# Nanobody mutations against a carrier domain-containing protein

The target is a carrier domain-containing protein from Pseudonocardiaceae, and the binder is a nanobody. Both are numbered consecutively from the first residue shown.

Target sequence: MPTPAFDSILLRHLRFAPDGQPLEPDASLRELGLDSMRSVELLFDLEDHYQVTLDEEALNAATFATPRSLYDAVLRAGGSESGALAS

Starting nanobody sequence: QVQLVESGGGLVQSGDSLRLSCTASGRSIRGLTMGWYRQAPGKRRELVADITSGLTTNYADSVKGRFTISRDNTKDTVYLQMNSLKPEDTAVYYCNALGDEPINIYWGKGTQVTVSS

Predicted starting complex, target first:
């Protein structure tokens, strides 16, 4: 499950998400205003915060579909909340 | 799958020009946003310039007026013309391709640009 820390990073890159609203883990990021260019900045923020690198096979549409799928990709790359940097 | 290969990097002096090229294979670049990012030692990779399939360009403030991005869709190639180079432009320059439907992010392996004073 995505955490509040993860969601706060993600919300910075969503054009249409209301401030202060919880993100549904299975909501469409595309419908919330994520595009390919915003996804690059989001990728860099997540890699910085969680100290991971998502490899080529993770940089696809399935990964960027929902908060859950993106968070799971961060975890699969070796990220954890205990190892994360303060954002 | 898209493979991106950069060329044209090197060692130059302050004030010189360089032209970087990036050639894509495996897929036409026609529908992709193409871009150049750079990473200096100890720094985060940052956007330098990008160009949409509709030829809309965007530049980092630090390079506006000095760098020009362009694309040749018939050669599946994107270019970065870098004029009036400064030591702070020293970095590895990465070609980037973005698919929007669906979202996909592709990176080249990078080419070194070193600008001596």
């Amino acid at each position: 499950m995505p955490t509040p820390a993860f969601d706060s990073i993600l919300l910075r890159h969503l054009r249409f998400a209301p401030d202060g609203q919880p993100l549904e883990p299975d909501a469409s990021l595309r419908e919330l205003g994520l595009d390919s260019m915003r996804s690059v900045e989001l990728l860099f923020d997540l890699e910085d915060h969680y100290q991971v690198t998502l490899d080529e096979e993770a940089l696809n549409a399935a990964t960027f579909a929902t908060p859950r799928s993106l968070y799971d990709a961060v975890l699969r790359a070796g990220g954890s909340e205990s190892g994360a940097l303060a954002s | 799958q898209v493979q991106l290969v950069e060329s044209g990097g090197g060692l130059v002096q302050s004030g010189d020009s360089l032209r970087l090229s990036c050639t894509a294979s495996g897929r036409s670049i026609r529908g992709l946003t193409m871009g150049w990012y750079r990473q200096a030692p100890g720094k985060r990779r940052e956007l330098v310039a990008d160009i949409t399939s509709g030829l809309t360009t965007n530049y980092a403030d630090s390079v506006k007026g000095r760098f020009t991005i362009s694309r040749d869709n018939t050669k599946d190639t994107v270019y970065l013309q870098m004029n009036s180079l400064k030591p702070e432009d020293t970095a590895v320059y990465y070609c980037n391709a973005l698919g929007d439907e669906p979202i996909n992010i592709y990176w080249g392996k990078g080419t070194q640009v070193t600008v001596s004073s």

Every structure and every change in binding described here was computed, not measured.

1. The first candidate changed two neighbours in CDR3, the nanobody's third binding loop: N104D and I105P. Together they were predicted to weaken binding greatly, so the starting nanobody remained the parent sequence, meaning the best design so far. In the parent, I105 packed against the target's S39, V40, L59 and F64 and shared a backbone-to-backbone hydrogen bond with L59, while N104 made only slight contact with L59, N60 and A61. The model gave no reliable placement for the new residues. Proline has no backbone N–H to offer a hydrogen bond and is a poor stand-in for isoleucine, which may have contributed, but the pair does not show which mutation did the harm.

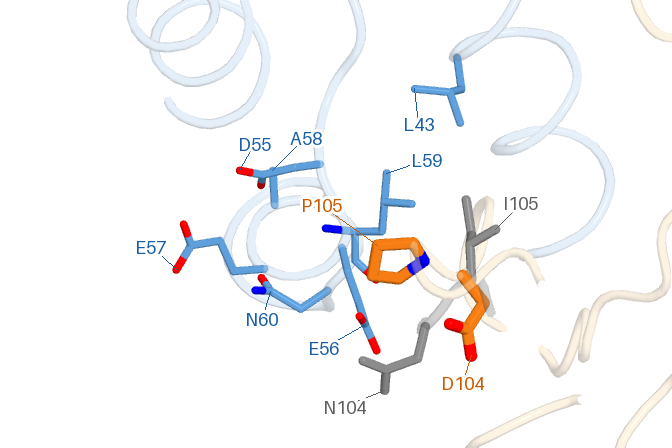
I105P and N104D laid onto the parent's pose near target residues L43, L59 and N60, with the old side chains gray, the new ones orange and the target's residues blue. Only one of the repeated predictions is pictured each time, with dashes for its possible hydrogen bonds; only those that persist from model to model count as bonds in the text.

2. Next came D50K in CDR2, the second binding loop, together with L98F in CDR3. Predicted affinity fell sharply, and neither mutation was kept. In the parent sequence, L98 packed on the target's S36, M37 and V40, whereas D50 only grazed M37. The variant's contacts could not be read with confidence. Phenylalanine is hydrophobic like leucine but bulkier, so a poor fit at 98 is one possible reason; D50K also reversed a charge, and its share is unknown.

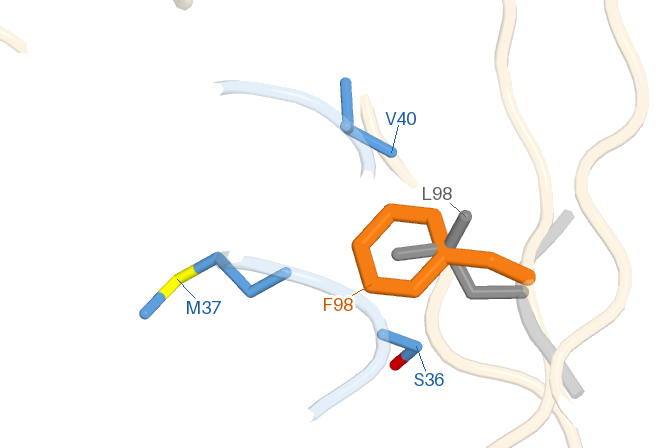
L98F beside target residues S36, M37 and V40.

3. The third candidate paired D50E with L98P. It too was predicted to bind far more weakly, and the parent sequence stood. D50E kept the negative charge on a slightly longer side chain, at a position with little contact to lose. L98P replaced a flexible hydrophobic side chain with a rigid ring where the parent touched S36, M37 and V40 of the target. That loss of flexibility may be the larger problem, but with no dependable pose and two mutations at once, this remains an inference.

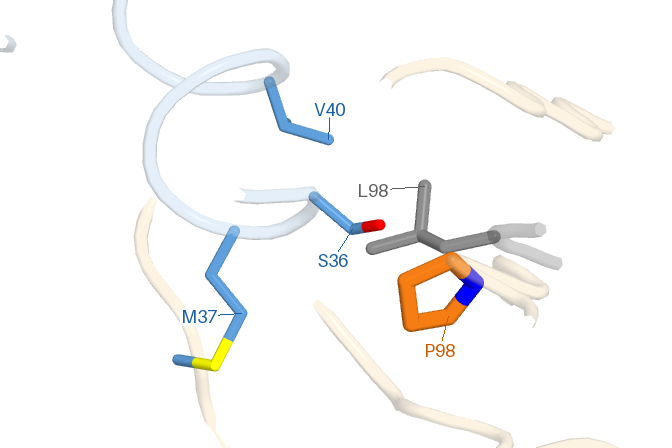
L98P beside target residues S36, M37 and V40.

4. D50E returned, this time with D100G in CDR3. The result was a large predicted loss, and the parent sequence was unchanged. D100 had been busy: its backbone hydrogen-bonded to the target's R30, its side chain formed a salt bridge with R30, and that side chain also hydrogen-bonded to both the backbone and the side chain of S36. Glycine has no side chain with which to make the salt bridge or the S36 bonds. This plausibly explains much of the loss, although D50E was not tested alone.

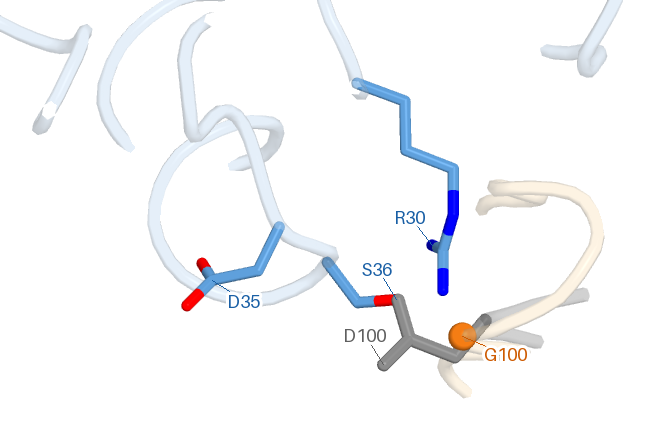
D100G beside target residues R30, D35 and S36.

5. Candidate 5 combined D100Y and I103L, both in CDR3. Binding was predicted to weaken greatly, and neither mutation was carried forward. Tyrosine is large and uncharged, so it could not replace aspartate's salt bridge with the target's R30. I103 had packed on L34, D35, S36 and F64 and paired backbone to backbone with A61; leucine is a closer relative of isoleucine than tyrosine is of aspartate. The lost charge at 100 is therefore the likelier cause, but the uncertain pose cannot confirm it.

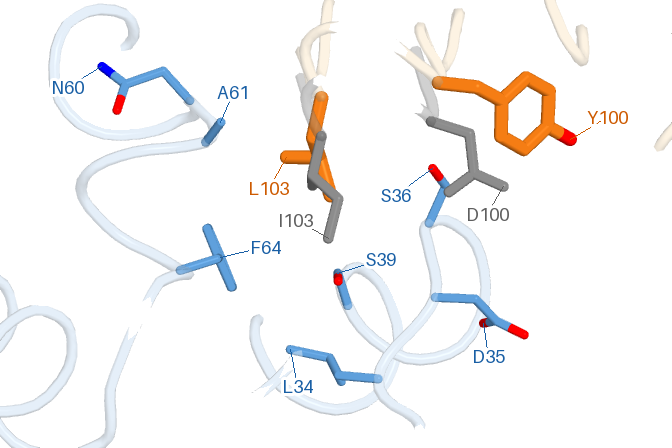
I103L and D100Y near target residues L34, S36, A61 and F64.

6. In the sixth candidate, D50I was joined with D100A. Predicted affinity fell plainly, though less severely than in the candidates before it, and the parent sequence stayed. Here the model did show the new contacts. I50 packed on the target's M37, which D50 had hardly touched. A100, however, lost every bond to R30 and S36 and kept only a slight contact with S36, while the unchanged I103 no longer packed on S36. One added hydrophobic contact apparently did not make up for the missing charged and polar ones.

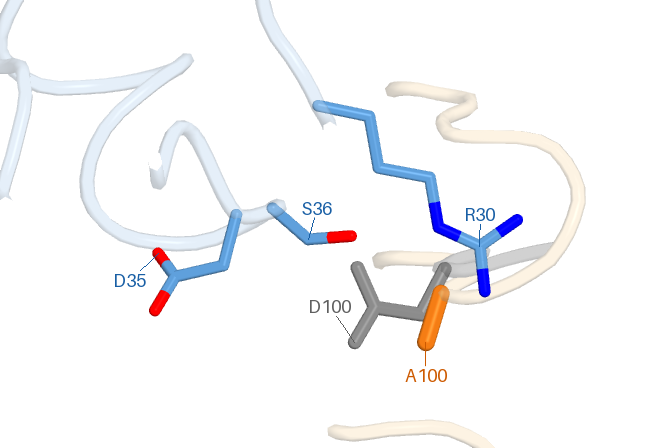
D100A beside target residues R30, D35 and S36.

7. P102F and N104W placed two large aromatic side chains in CDR3. Together they brought a large predicted loss, and the parent sequence was retained. P102 had packed on the target's A61, and N104 had lain lightly against L59, N60 and A61. No trustworthy arrangement emerged for the replacements. Crowding is a reasonable suspicion, since both new residues are much bigger than the old ones, but the two effects cannot be separated.

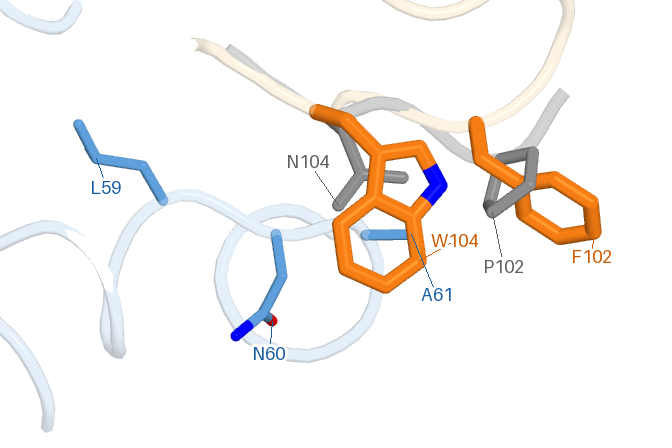
N104W and P102F near target residues L59, N60 and A61.

8. Candidate 8 made one change, I105L, so its outcome can be assigned to that position. It was predicted to weaken binding greatly, and I105 stayed. Leucine still packed on the target's S39, V40 and F64 and added S36, but it lost both its packing on L59 and the backbone-to-backbone hydrogen bond there. Leucine and isoleucine have the same number of atoms but branch at different points, so side-chain shape, not hydrophobicity, seems to be what mattered.

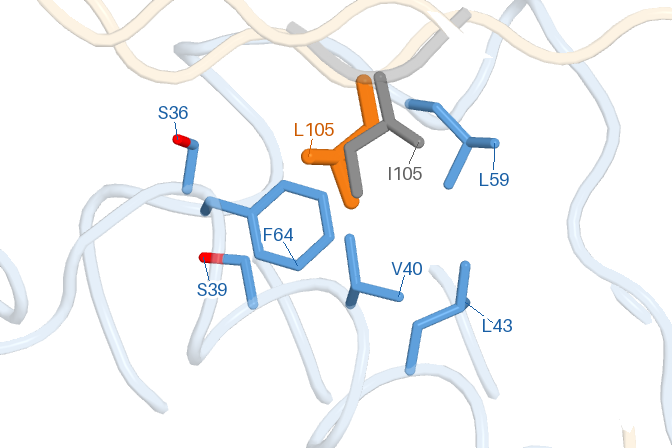
I105L beside target residues S36, S39, V40, L59 and F64.

9. I105L was then tried with P102S. The pair was predicted to bind far more weakly than the parent sequence, which remained in place. Since I105L alone had already produced a large predicted loss, this result says little about P102S. Serine is smaller and more polar than proline and may suit the contact with the target's A61 less well, but the model offered no clear pose by which to judge.

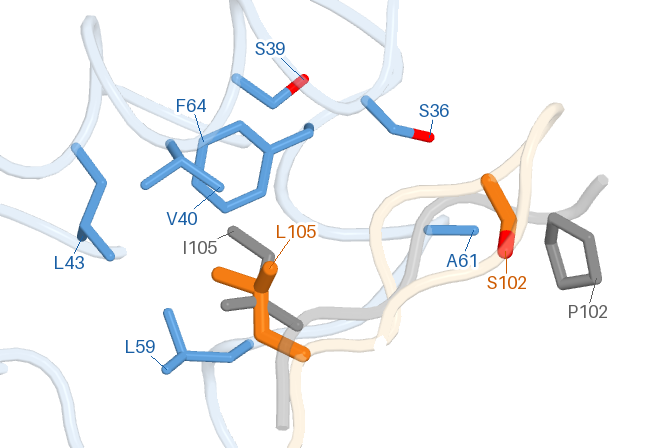
I105L and P102S near target residues V40, L59, A61 and F64.

10. The next candidate carried D100H and I105S. Predicted affinity dropped by a large margin, and both original residues were kept. Serine is small and polar, a poor substitute for isoleucine among the target's V40, L59 and F64. Histidine lacks the negative charge that D100 had used to pair with R30. Either change could plausibly do harm; the unreadable pose leaves their shares open.

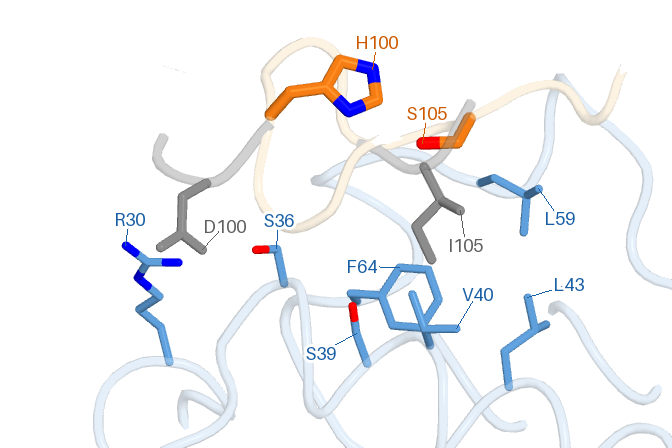
D100H and I105S laid onto the parent's pose near target residues R30, S36, V40, L59 and F64.

11. Candidate 11 changed only position 105, with I105M. It was predicted to strengthen binding plainly, and it became the new parent sequence. Methionine kept the packing on the target's S39, V40, L59 and F64 and added L43. In exchange, the backbone-to-backbone hydrogen bonds of residue 105 with L59 and of I103 with A61 were lost. Methionine's long, flexible side chain may have gained enough hydrophobic contact to offset them.

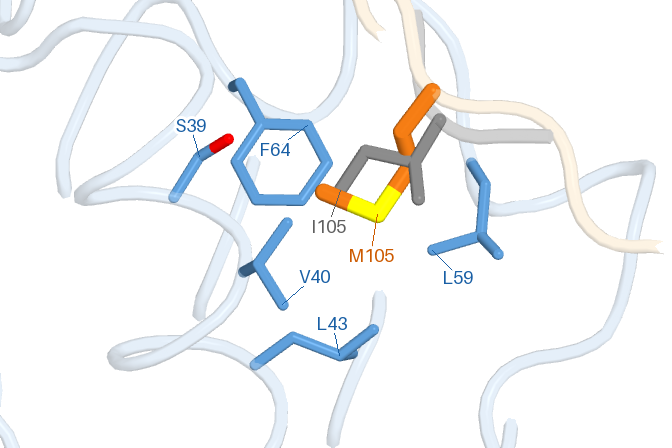
I105M beside target residues S39, V40, L43, L59 and F64.

12. L98W and E101Q were introduced into this M105 parent. The outcome was a large predicted loss, and neither mutation was kept. L98 had packed on the target's S36, M37 and V40, and E101 had formed a salt bridge with R30. Glutamine is close to glutamate in size but uncharged, so it cannot make that salt bridge; tryptophan is far bulkier than leucine. Both are credible causes, and with no confident pose neither can be singled out.

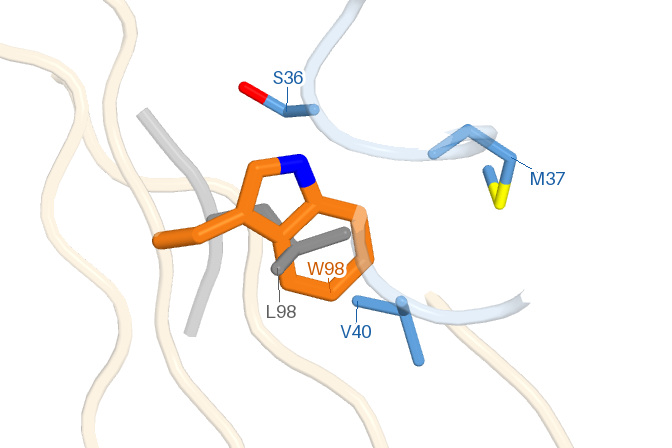
L98W beside target residues S36, M37 and V40.

13. The thirteenth candidate joined G99E with M105I, which restored the original isoleucine. Predicted affinity rose plainly, and both mutations were carried forward. I105 gave up L43 but recovered its backbone bond with the target's L59; I103 likewise recovered its bond with A61, and N104 packed on N60. R44, in the framework, lost a salt bridge with E41. The new parent differed from the starting nanobody only by G99E, and it ranked above M105, which had itself ranked above the start. G99E therefore appears helpful, yet E99 made only slight contact with S36, so the contacts do not explain why.

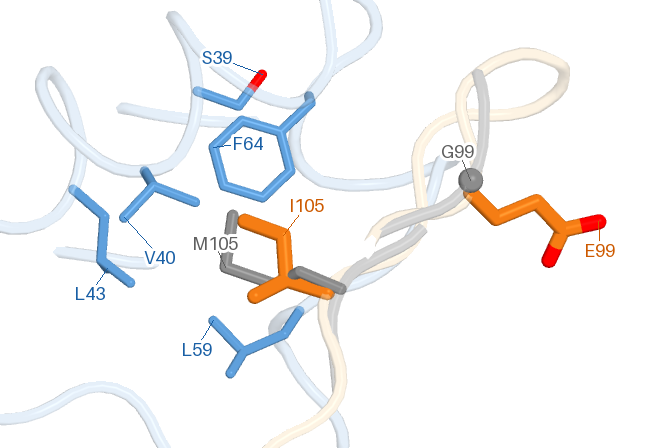
M105I and G99E near target residues S39, V40, L43, L59 and F64.

14. E99Q tested the new residue by itself. Predicted binding was essentially unchanged, and the parent sequence kept E99. Glutamine made the same faint contact with the target's S36, while I103 stopped packing on L34. Because glutamine is similar in size but uncharged, the negative charge at 99 does not seem essential.

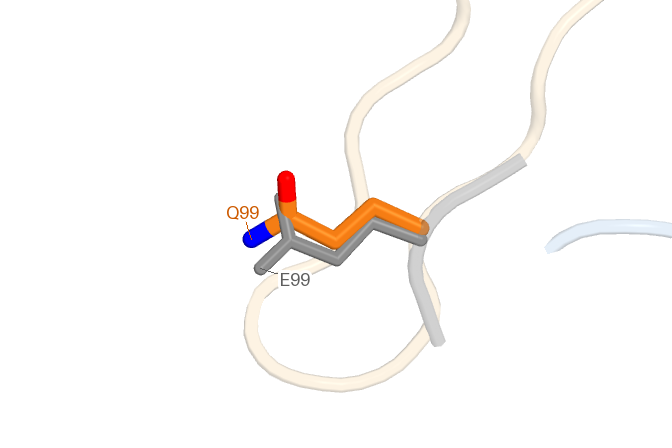
E99Q, with no target residue close enough to be drawn.

15. T33I, in CDR1, the first binding loop, was combined with I103L in CDR3. The pair was predicted to strengthen binding plainly, and both mutations entered the parent sequence. T33 had made no steady contact with the target; I33 packed on M37. L103 let go of L34 and D35 but kept S36, F64 and the backbone bond with A61, and also packed on A61, as P102 ceased to do. The added hydrophobic contact at M37 is a plausible source of the gain, though the two mutations were not separated.

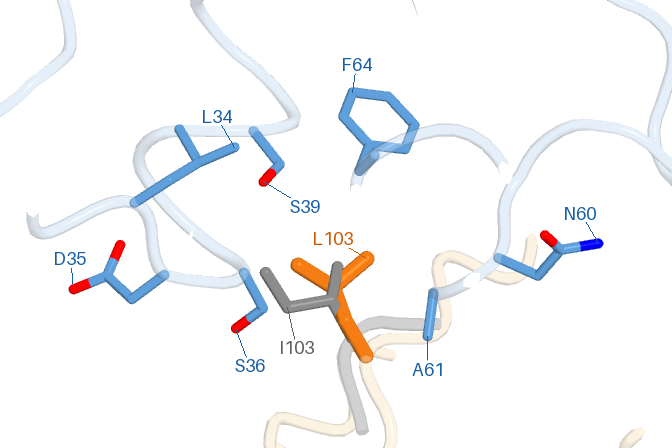
I103L near target residues L34, D35, S36, A61 and F64.

16. The last candidate brought L103S together with I105M. Binding was predicted to weaken greatly, and the parent sequence kept L103 and I105. S103 held only its backbone bond with the target's A61, losing all packing on S36, A61 and F64. M105 kept its packing but lost the backbone bond with L59, and N104 gained a side-chain hydrogen bond to the backbone of A61. Small, polar serine probably left a hydrophobic gap, although M105 may also have contributed.

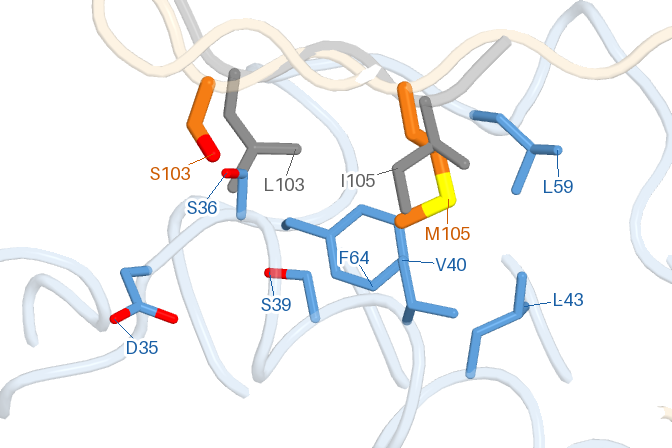
I105M and L103S near target residues S36, V40, L59 and F64.

The overall best was therefore the candidate 15 sequence, which carries T33I, G99E and I103L. It was predicted to bind far more strongly than the starting nanobody.

Final nanobody sequence: QVQLVESGGGLVQSGDSLRLSCTASGRSIRGLIMGWYRQAPGKRRELVADITSGLTTNYADSVKGRFTISRDNTKDTVYLQMNSLKPEDTAVYYCNALEDEPLNIYWGKGTQVTVSS

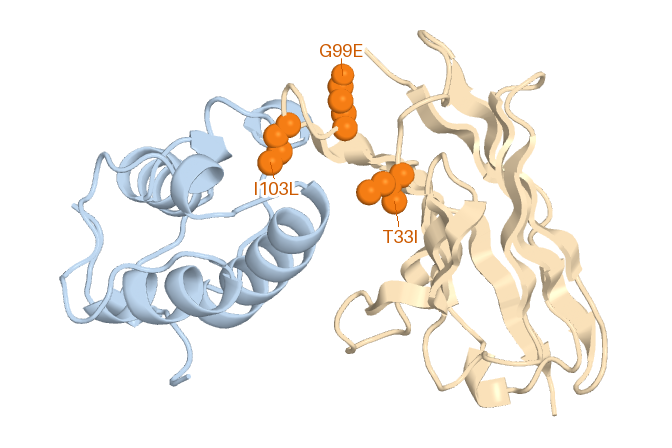
The whole final complex, with the target pale blue, the binder pale orange and the side chains that differ from the start shown as orange spheres.

What does this target want from a binder? The predictions favor a hydrophobic CDR3 surface against the target's M37, V40, L59 and F64. Position 105 matters most clearly: isoleucine and methionine were both workable, while leucine alone brought a large predicted loss. Position 103 accepted isoleucine or leucine, but serine there coincided with a large loss. L98 is best kept, since phenylalanine, proline and tryptophan all appeared in weakened candidates, though never alone. At position 33, a hydrophobic residue that reaches M37 looks favorable.

Polar contacts count too. D100 is worth keeping for its side-chain bonds to S36: glycine, tyrosine, alanine and histidine all accompanied predicted losses, again always with a partner mutation. Its contacts with R30, and E101's salt bridge there, were absent from the final model, so their importance is less certain. Position 99 tolerated glutamate or glutamine equally well. In the framework, Y37, R45 and W107 pack around F44, and R44 pairs with the acidic D45; none of these was tested, so leaving them alone is the cautious choice.

The predictions advise against proline or small polar residues at 105, and give no support for large aromatics at 102 and 104, with the doubt that paired mutations leave.